The target is Ribonuclease P protein component 2, from the TACK group.

Target sequence: MWLREYVLWEGEQMIKREKRRYLALEVAGEQPVDERTLLDAVQASVRKLFGEYGASKTNLKLITYIPEKRQFVLRCSHTMLEKVRAAIASITEINGKPAAIHVVGVSGTLKALSKKT

Starting minibinder sequence: GDAFWDMLDDFVDFMLDNAGGLSPEEIAQIFKRSFPNLVKELKKERDEDTEEKLKFARSIFRVFAKAYLGGKEGEFEEFFDKAIEEQ

Predicted starting complex, target first:
Amino acid sequence: MWLREYVLWEGEQMIKREKRRYLALEVAGEQPVDERTLLDAVQASVRKLFGEYGASKTNLKLITYIPEKRQFVLRCSHTMLEKVRAAIASITEINGKPAAIHVVGVSGTLKALSKKT
Amino acid sequence: GDAFWDMLDDFVDFMLDNAGGLSPEEIAQIFKRSFPNLVKELKKERDEDTEEKLKFARSIFRVFAKAYLGGKEGEFEEFFDKAIEEQ
């Protein structure tokens, strides 16, 4: 187990850093939004705009929520970044209530993302 | 400086790509090795952002604990506190 993990940490992780992007998001609206609701809303918007095949290519994942900054962090495929950004920009409501999601940072590393926000 | 961020990036990518194929026990062991190592790196070169970095790392581990360890984040919060004290 640990030998396999060691190999993945050194080689495979370097390649993957170039092939994925982190997004820092802020939600504007009257109601609190939890991590699952946010992720579901973004995924639904991607499916609406780009279909199930396009959505499957995003590899959209929740990384964390930072309560002190009211920020969510997602990860997506680098090739789908602009489509994910467009899908986020198109959201005008969450759970039937007016809301907007703002991309406040984009980066290839968590270090660089933390500096933008 | 950059060793902490590199380790955190590697941990996140590993978990997102591989945790679905691991047992809860295997994931717990990964946590028990990874988090103390991150804390150790932070303590080697403390700076003005050390506390913020620590909180950020904990928030990530908490999300993965909820996702893969059946909501046992309380048990891991005690582990996280202990690891910080011991490192």
């Amino acid at each position: 187990m640990w030998l396999r993990e060691y190999v993945l940490w050194e080689g495979e992780q370097m390649i993957k850093r170039e092939k994925r992007r982190y997004l820092a998001l802020e939600v504007a609206g009257e109601q609190p939004v939890d991590e699952r609701t946010l992720l579901d809303a973004v995924q639904a918007s991607v499916r609406k705009l780009f279909g199930e095949y396009g959505a499957s290519k995003t590899n959209l994942k929740l990384i964390t929520y930072i309560p002190e900054k009211r920020q969510f962090v997602l990860r997506c495929s680098h090739t789908m970044l602009e489509k994910v950004r467009a899908a986020i920009a198109s959201i005008t409501e969450i759970n039937g209530k007016p809301a907007a999601i703002h991309v406040v940072g984009v980066s290839g590393t968590l270090k660089a993302l933390s500096k933008k926000t | 400086g950059d060793a902490f961020w590199d380790m955190l990036d590697d941990f996140v990518d590993f978990m997102l790509d591989n945790a679905g194929g691991l047992s809860p026990e295997e994931i717990a062991q990964i946590f028990k090795r990874s988090f103390p190592n991150l804390v150790k790196e932070l303590k080697k070169e403390r700076d003005e952002d050390t506390e913020e970095k620590l909180k950020f790392a904990r928030s990530i581990f908490r999300v993965f604990a909820k996702a893969y360890l059946g909501g046992k984040e309380g048990e891991f919060e005690e582990f996280f506190d202990k690891a910080i004290e011991e490192q």

All structures and binding effects here are model predictions, and experiments might show something different.

## Step 1: Two replacements in helix 2

What happens when I30V + R33E trims one side chain and reverses a charge in the binder's helix 2?

Result: The pair is predicted to improve binding. Valine keeps isoleucine's contact with target W2, while E33 lies against W2 as arginine did and adds a hydrogen bond to its backbone. That bond may explain the gain, though neither replacement is tested alone. This design becomes the parent, the running best on which replacements are made.

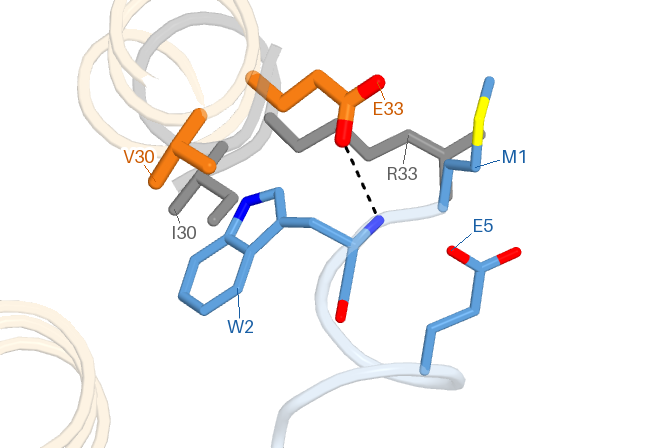
I30V + R33E near target M1, W2 and E5, with old side chains gray, new ones orange and target residues blue. Only one of the repeated predictions is pictured each time, with dashes for its possible hydrogen bonds; only those that persist from model to model count as bonds in the text.

## Step 2: An isomer and an amide

How does helix 1 respond to L8I + D10N?

Result: This step is predicted to be deleterious, so the parent stays. Isoleucine branches closer to the backbone than leucine and only grazes target L110, against which binder D9 also stops packing. N10 exchanges a salt bridge to target R17 for a hydrogen bond. Either change could be responsible.

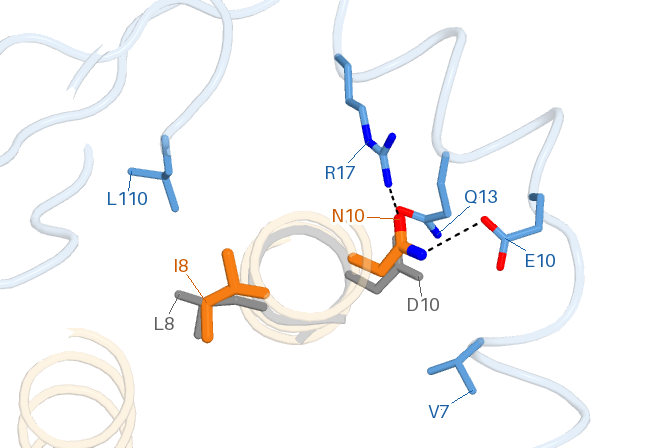
L8I + D10N with target Q13, R17 and L110.

## Step 3: Two leucines

What does W5L + E33L do, placing leucines in helices 1 and 2?

Result: It is predicted to destabilize the complex severely and is discarded. In the parent, W5 spreads across target L110, K111 and S114, and E33 bonds to the backbone of target W2. Leucine has neither the broad ring nor the polar group for these jobs. The variant cannot be placed reliably, so this explanation is an inference from the parent.

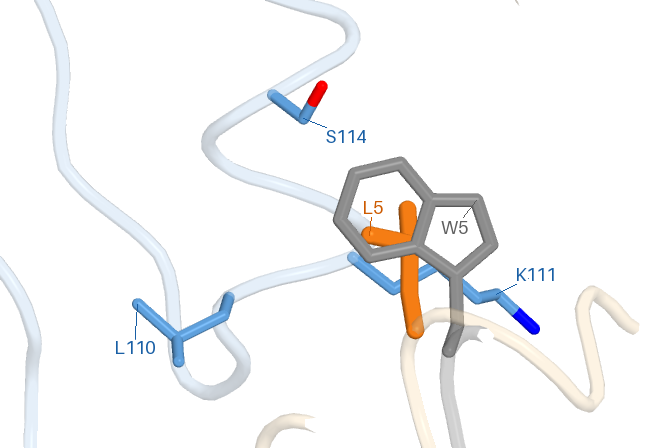
W5L beside target L110, K111 and S114.

## Step 4: Bulk and positive charge

What follows from V12Y + D13R in the middle of helix 1?

Result: Affinity is expected to fall sharply, and the parent is kept. No dependable binding arrangement emerges. Binder D13 pairs with target R20 and R75, which would probably repel an arginine. Tyrosine may also crowd the spot where V12 lightly meets target Y22, I63 and L110.

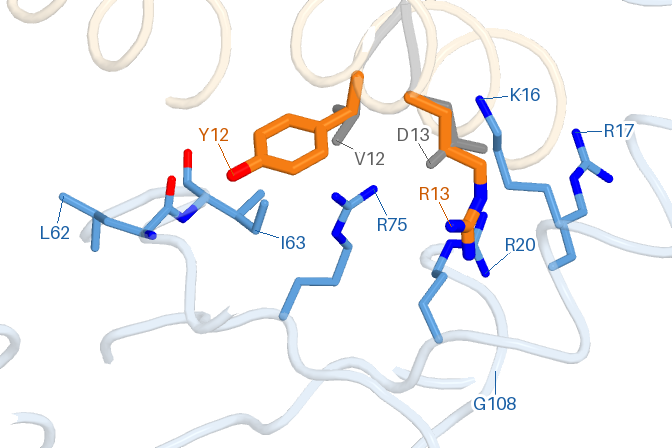
V12Y + D13R overlaid on the parent's pose, with target R20, I63 and R75.

## Step 5: Shorter side chains

Does shortening a residue in each of helices 1 and 2, with D10A + E33D, matter?

Result: The change is predicted to be neutral and is not adopted. A10 gives up polar contacts with target Q13 and R17 and rests against target Y6. D33 loses the backbone bond, only brushing target M1 and W2. Either the lost bonds contribute little or the new packing compensates.

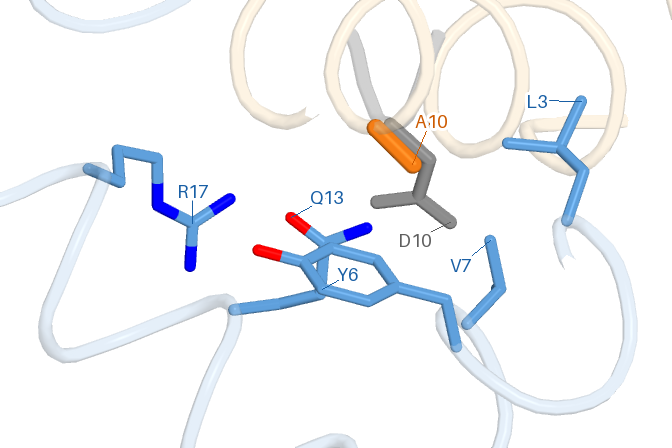
D10A among target Y6, Q13 and R17.

## Step 6: An amide and a hydroxyl

What if D10N + V63T removes a charge from helix 1 and adds a hydroxyl to helix 3?

Result: Together they are predicted to stabilize the complex, and both enter the parent. Threonine, shaped like valine, keeps the packing against target L62 and T64, reaches I63 and hydrogen bonds to T64. N10 bonds to target E10 and R17. Since D10N also appears in the unfavorable step 2, threonine is a plausible source of the gain, but it is not isolated.

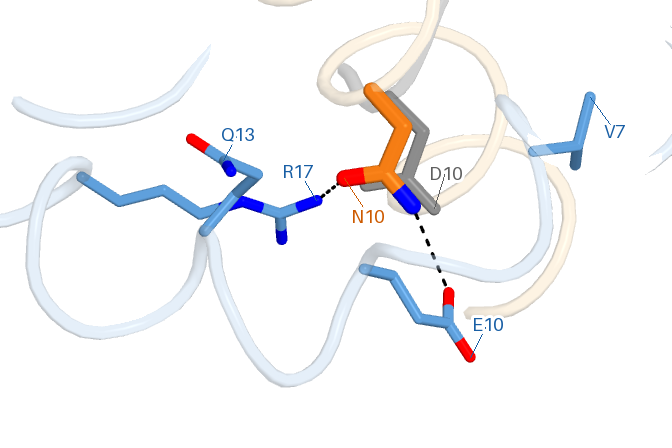
D10N with target V7, E10, Q13 and R17.

## Step 7: Polarity in helix 3

How does the binder fare when F56H + T63S makes helix 3 more polar?

Result: The pair is predicted to impair binding and is dropped. H56 keeps phenylalanine's contact with target I66 but trades L110 for S114. Serine bonds to target T64 and now E35, yet without threonine's methyl group it leaves target L62 and I63. The extra hydrogen bond apparently cannot repay the lost nonpolar packing.

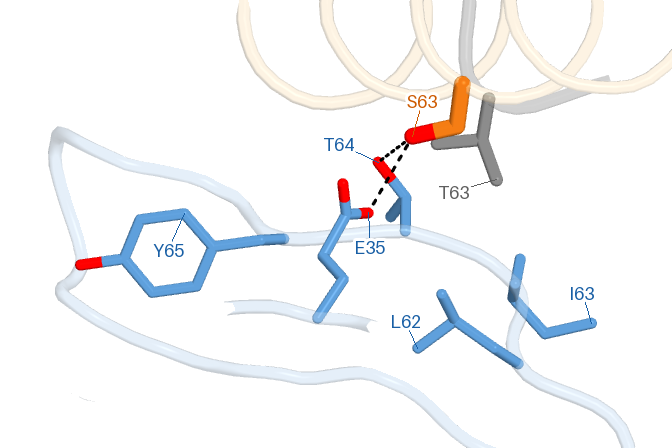
T63S near target E35, L62, I63 and T64.

## Step 8: Two phenylalanines

What comes of F14D + F56M, which takes a ring from each of helices 1 and 3?

Result: Predicted binding is about the same, and the parent stands. D14 swaps packing against target Y6 and W9 for a salt bridge with target K16. M56 holds target I66 but not L110. Gains elsewhere, including a salt bridge from binder D49 to target K115, may balance the losses.

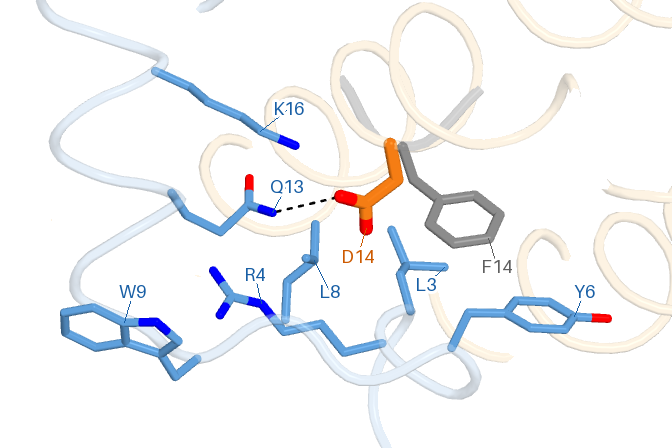
F14D with target Y6, W9 and K16.

## Step 9: Leucines for charges

What is the effect of D9L + K55L, in helices 1 and 3?

Result: It is predicted to be strongly deleterious and is set aside. The variant finds no convincing placement. In the parent, D9 pairs with target R17 and hydrogen bonds to the backbone of target L110, neither of which a leucine side chain can do. K55 hardly reaches target E68, making D9L the likelier cause.

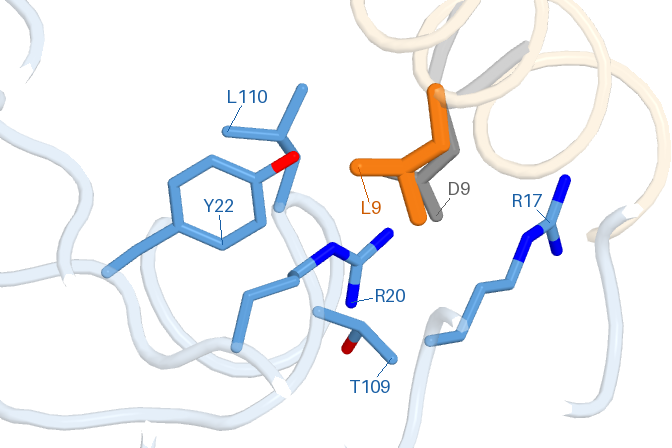
D9L overlaid on the parent's pose, with target R17, Y22 and L110.

## Step 10: A longer acid and a ring

And if D9E + L16Y enlarges two side chains in helix 1?

Result: This is expected to enhance affinity, and both replacements are carried forward. E9 preserves the bond to the backbone of target L110 and, being longer, packs against and bonds to target Y22. It leaves target R17, which binder D13 and D17 take up. Y16 retains leucine's contact with target K61 and adds a bond to the backbone of target L62. Either replacement could supply the gain.

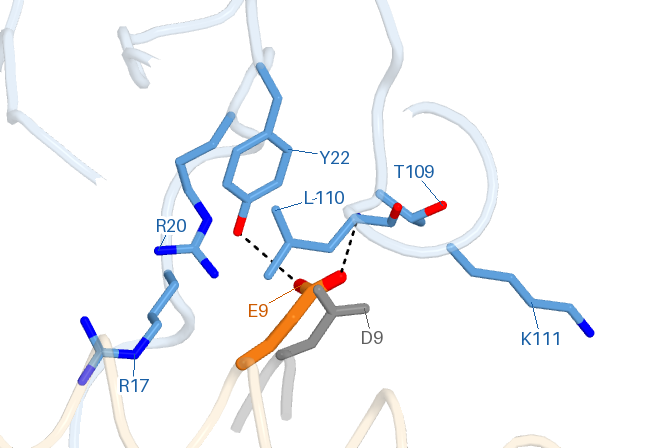
D9E among target R17, R20, Y22 and L110.

## Step 11: Two arginines

What does V12R + S34R bring to helices 1 and 2?

Result: Binding is predicted to be greatly impaired, so the parent remains. Originally V12 skims target I63 and R75, and S34 skims target L3. The variant binds in a different modelled position, with R12 against target A89 and A100 and bonded to the I101 backbone, while R34 has no lasting partner. As in step 4, a large residue at position 12 may not fit the original interface.

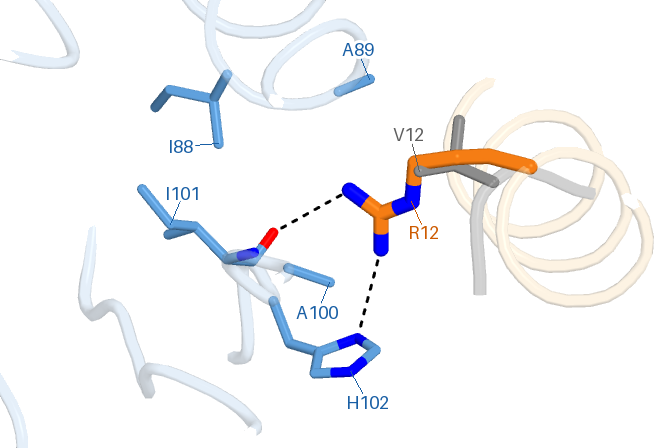
V12R with target A89, A100 and I101, the parent overlaid on the variant's pose.

## Step 12: Positions 16 and 55

How does Y16N + K55I play out across helices 1 and 3?

Result: The predicted effect is neutral, and neither replacement is kept. N16 still meets target K61 but loses the bond to target L62, while I55 settles against target E68. Elsewhere, binder S59 loses a bond to target T64 and binder E9 gains contact with target T109, so the changes may cancel.

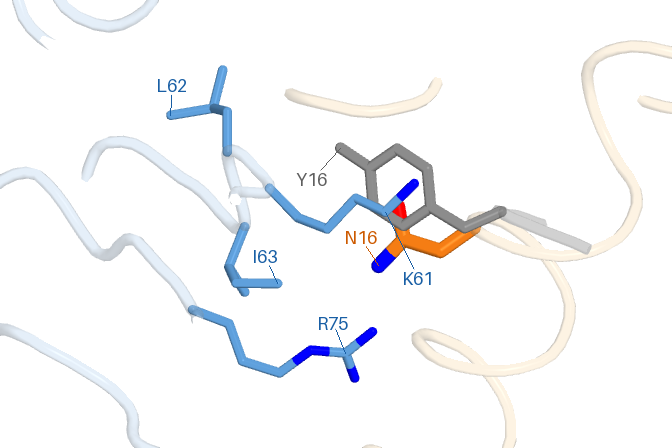
Y16N beside target K61, L62, I63 and R75.

## Step 13: Positions 16 and 38

What about Y16N + L38I, where the second replacement lies in helix 2?

Result: Affinity is expected to be essentially unchanged, leaving the parent in place. Neither residue at position 38 steadily contacts the target, so this is a cleaner look at N16, which again touches target K61 alone. Tyrosine's bond to target L62 seems dispensable.

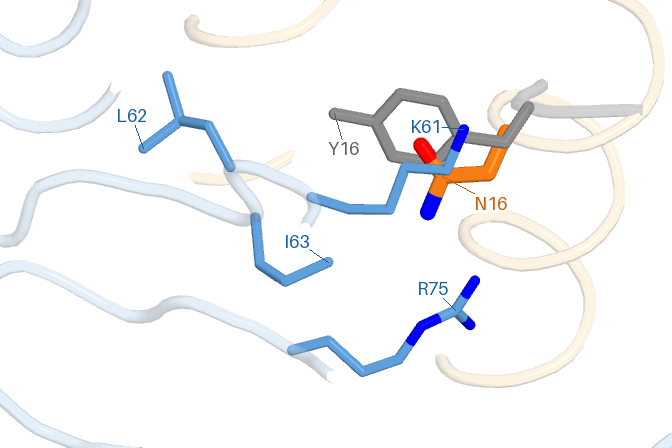
Y16N with target K61 and L62.

## Step 14: Two acids

What happens when Y16E + P24D adds negative charge to helices 1 and 2?

Result: The pair is expected to reduce affinity and is not retained. E16 forms a salt bridge with target K61 in place of the L62 backbone bond, and position 24 stays off the interface. Binder N10 and F14 lose contact with target V7 and W2, respectively. The contacts do not clearly explain the decline, though burying a charge or removing proline could carry a cost.

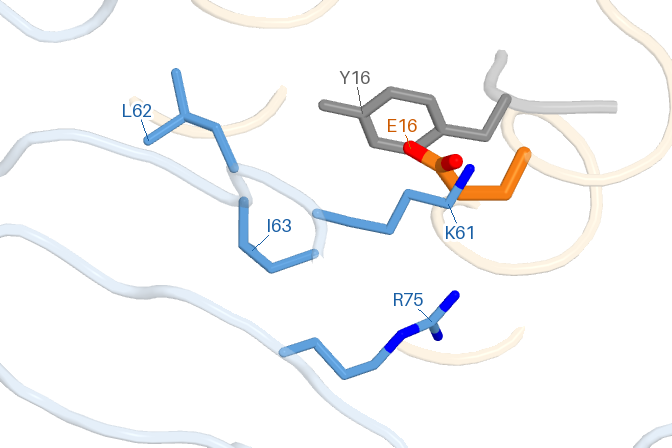
Y16E near target K61, L62 and R75.

## Step 15: Leucine and lysine

Where does Y16L + E33K lead, restoring helix 1's leucine and a positive charge in helix 2?

Result: It is predicted to be neutral, so the parent continues. L16 keeps the contact with target K61, and K33 rests against target Y6 instead of bonding to the M1 backbone. Tolerance of leucine suggests that D9E matters more in step 10, and tolerance of lysine weakens the case for E33's backbone bond in step 1.

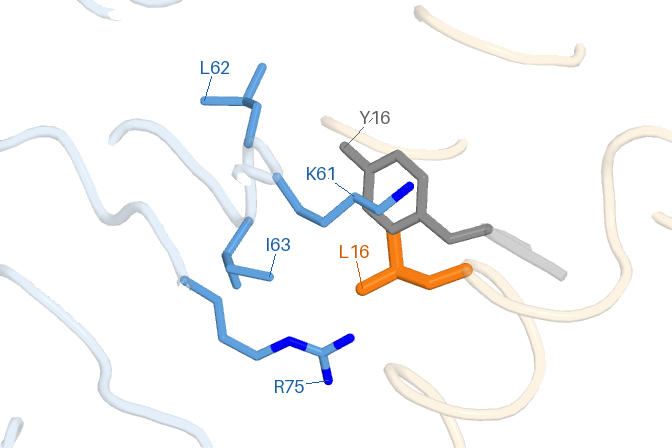
Y16L beside target K61, L62 and I63.

## Step 16: Tyrosine and glycine

How do helices 1 and 3 take to W5Y + T63G?

Result: The complex is predicted to be greatly destabilized, and the variant is dropped. Y5 keeps tryptophan's partners, target L110, K111 and S114, and adds a bond to S114. Glycine abandons target L62 and T64, and binder I60 loses its backbone bond to T64. Since glycine also tends to weaken helices, T63G is the stronger suspect, although the smaller ring may contribute.

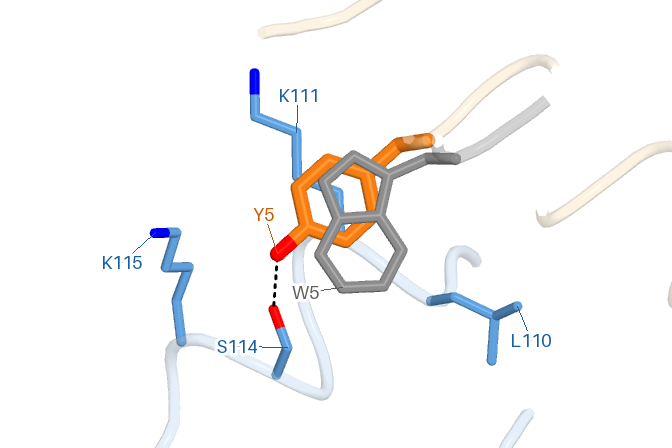
W5Y with target L110, K111, S114 and K115.

## Step 17: Helix 3's hydroxyls

What if S59K + T63N puts larger polar residues a turn apart in helix 3?

Result: A large loss of affinity is predicted, and the parent is retained. The variant has no reliable bound structure. Both original residues hydrogen bond to target T64, and longer side chains probably cannot reproduce that close fit.

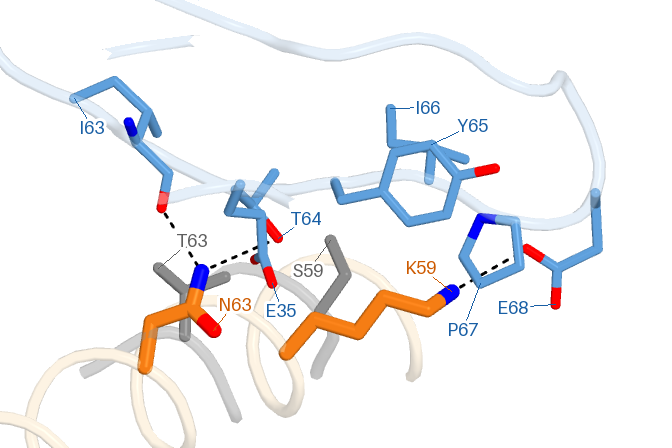
S59K + T63N around target I63, T64, Y65 and I66.

## Step 18: Moving a charge

What does Y16E + D17V do by shifting an acid one place along helix 1?

Result: It is predicted to be highly deleterious and is not carried forward. E16 pairs with target R75 but loses the L62 bond. V17 touches target W9, giving up aspartate's bond to target Y6 and salt bridge to target R17, and binder D13 loses its bridge to R17 too. The steeper decline than in step 14 suggests that these R17 pairings matter.

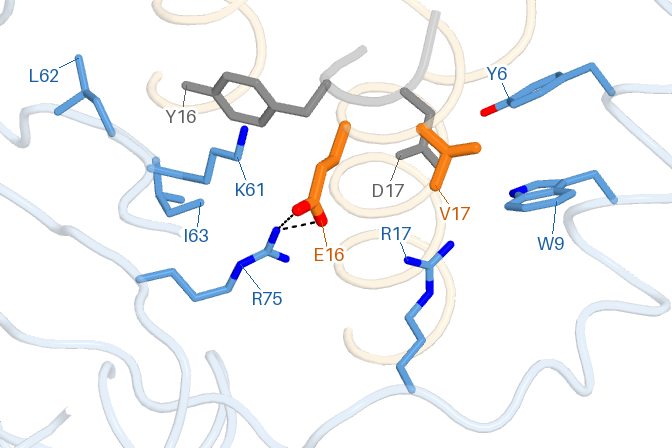
Y16E + D17V with target Y6, W9, R17, K61 and R75.

## What the predictions favor

The best design is the parent from step 10, carrying D9E + D10N + L16Y + I30V + R33E + V63T. It is predicted to bind far better than the starting design.

Final sequence: GDAFWDMLENFVDFMYDNAGGLSPEEIAQVFKESFPNLVKELKKERDEDTEEKLKFARSIFRTFAKAYLGGKEGEFEEFFDKAIEEQ

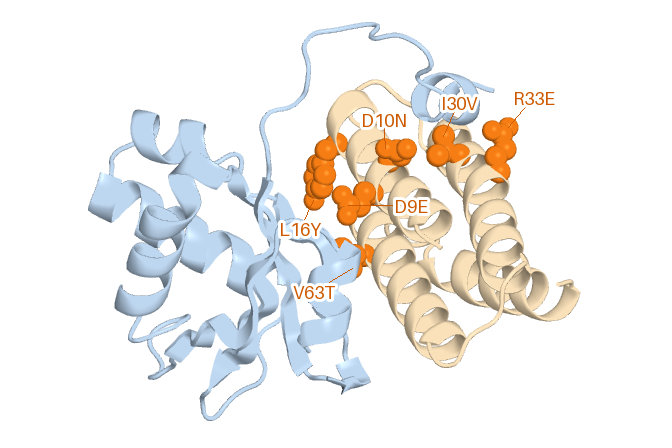
The final complex, with the target pale blue, the binder pale orange and side chains that differ from the start as orange spheres.

Because replacements come in pairs, individual roles remain inferences. In helix 1, the predictions favor tryptophan at position 5 and leucine at 8 against target L110, and an acid at 9, preferably glutamate, to reach the L110 backbone and target Y22. Acids at binder positions 13 and 17 complement the target's basic patch of R17, R20 and R75.

In helix 3, they favor nonpolar residues at 56 and 60, against target I66 and I63, and small hydroxyl-bearing residues around target T64: serine at 59 and threonine at 63. Binder position 33 is permissive, and 16 accepts tyrosine, leucine or asparagine.

The predictions disfavor designs with bulk at binder position 12, glutamate at 16, a smaller residue at 5, glycine at 63, longer side chains at 59 and 63, or an acid missing from 9, 13 or 17.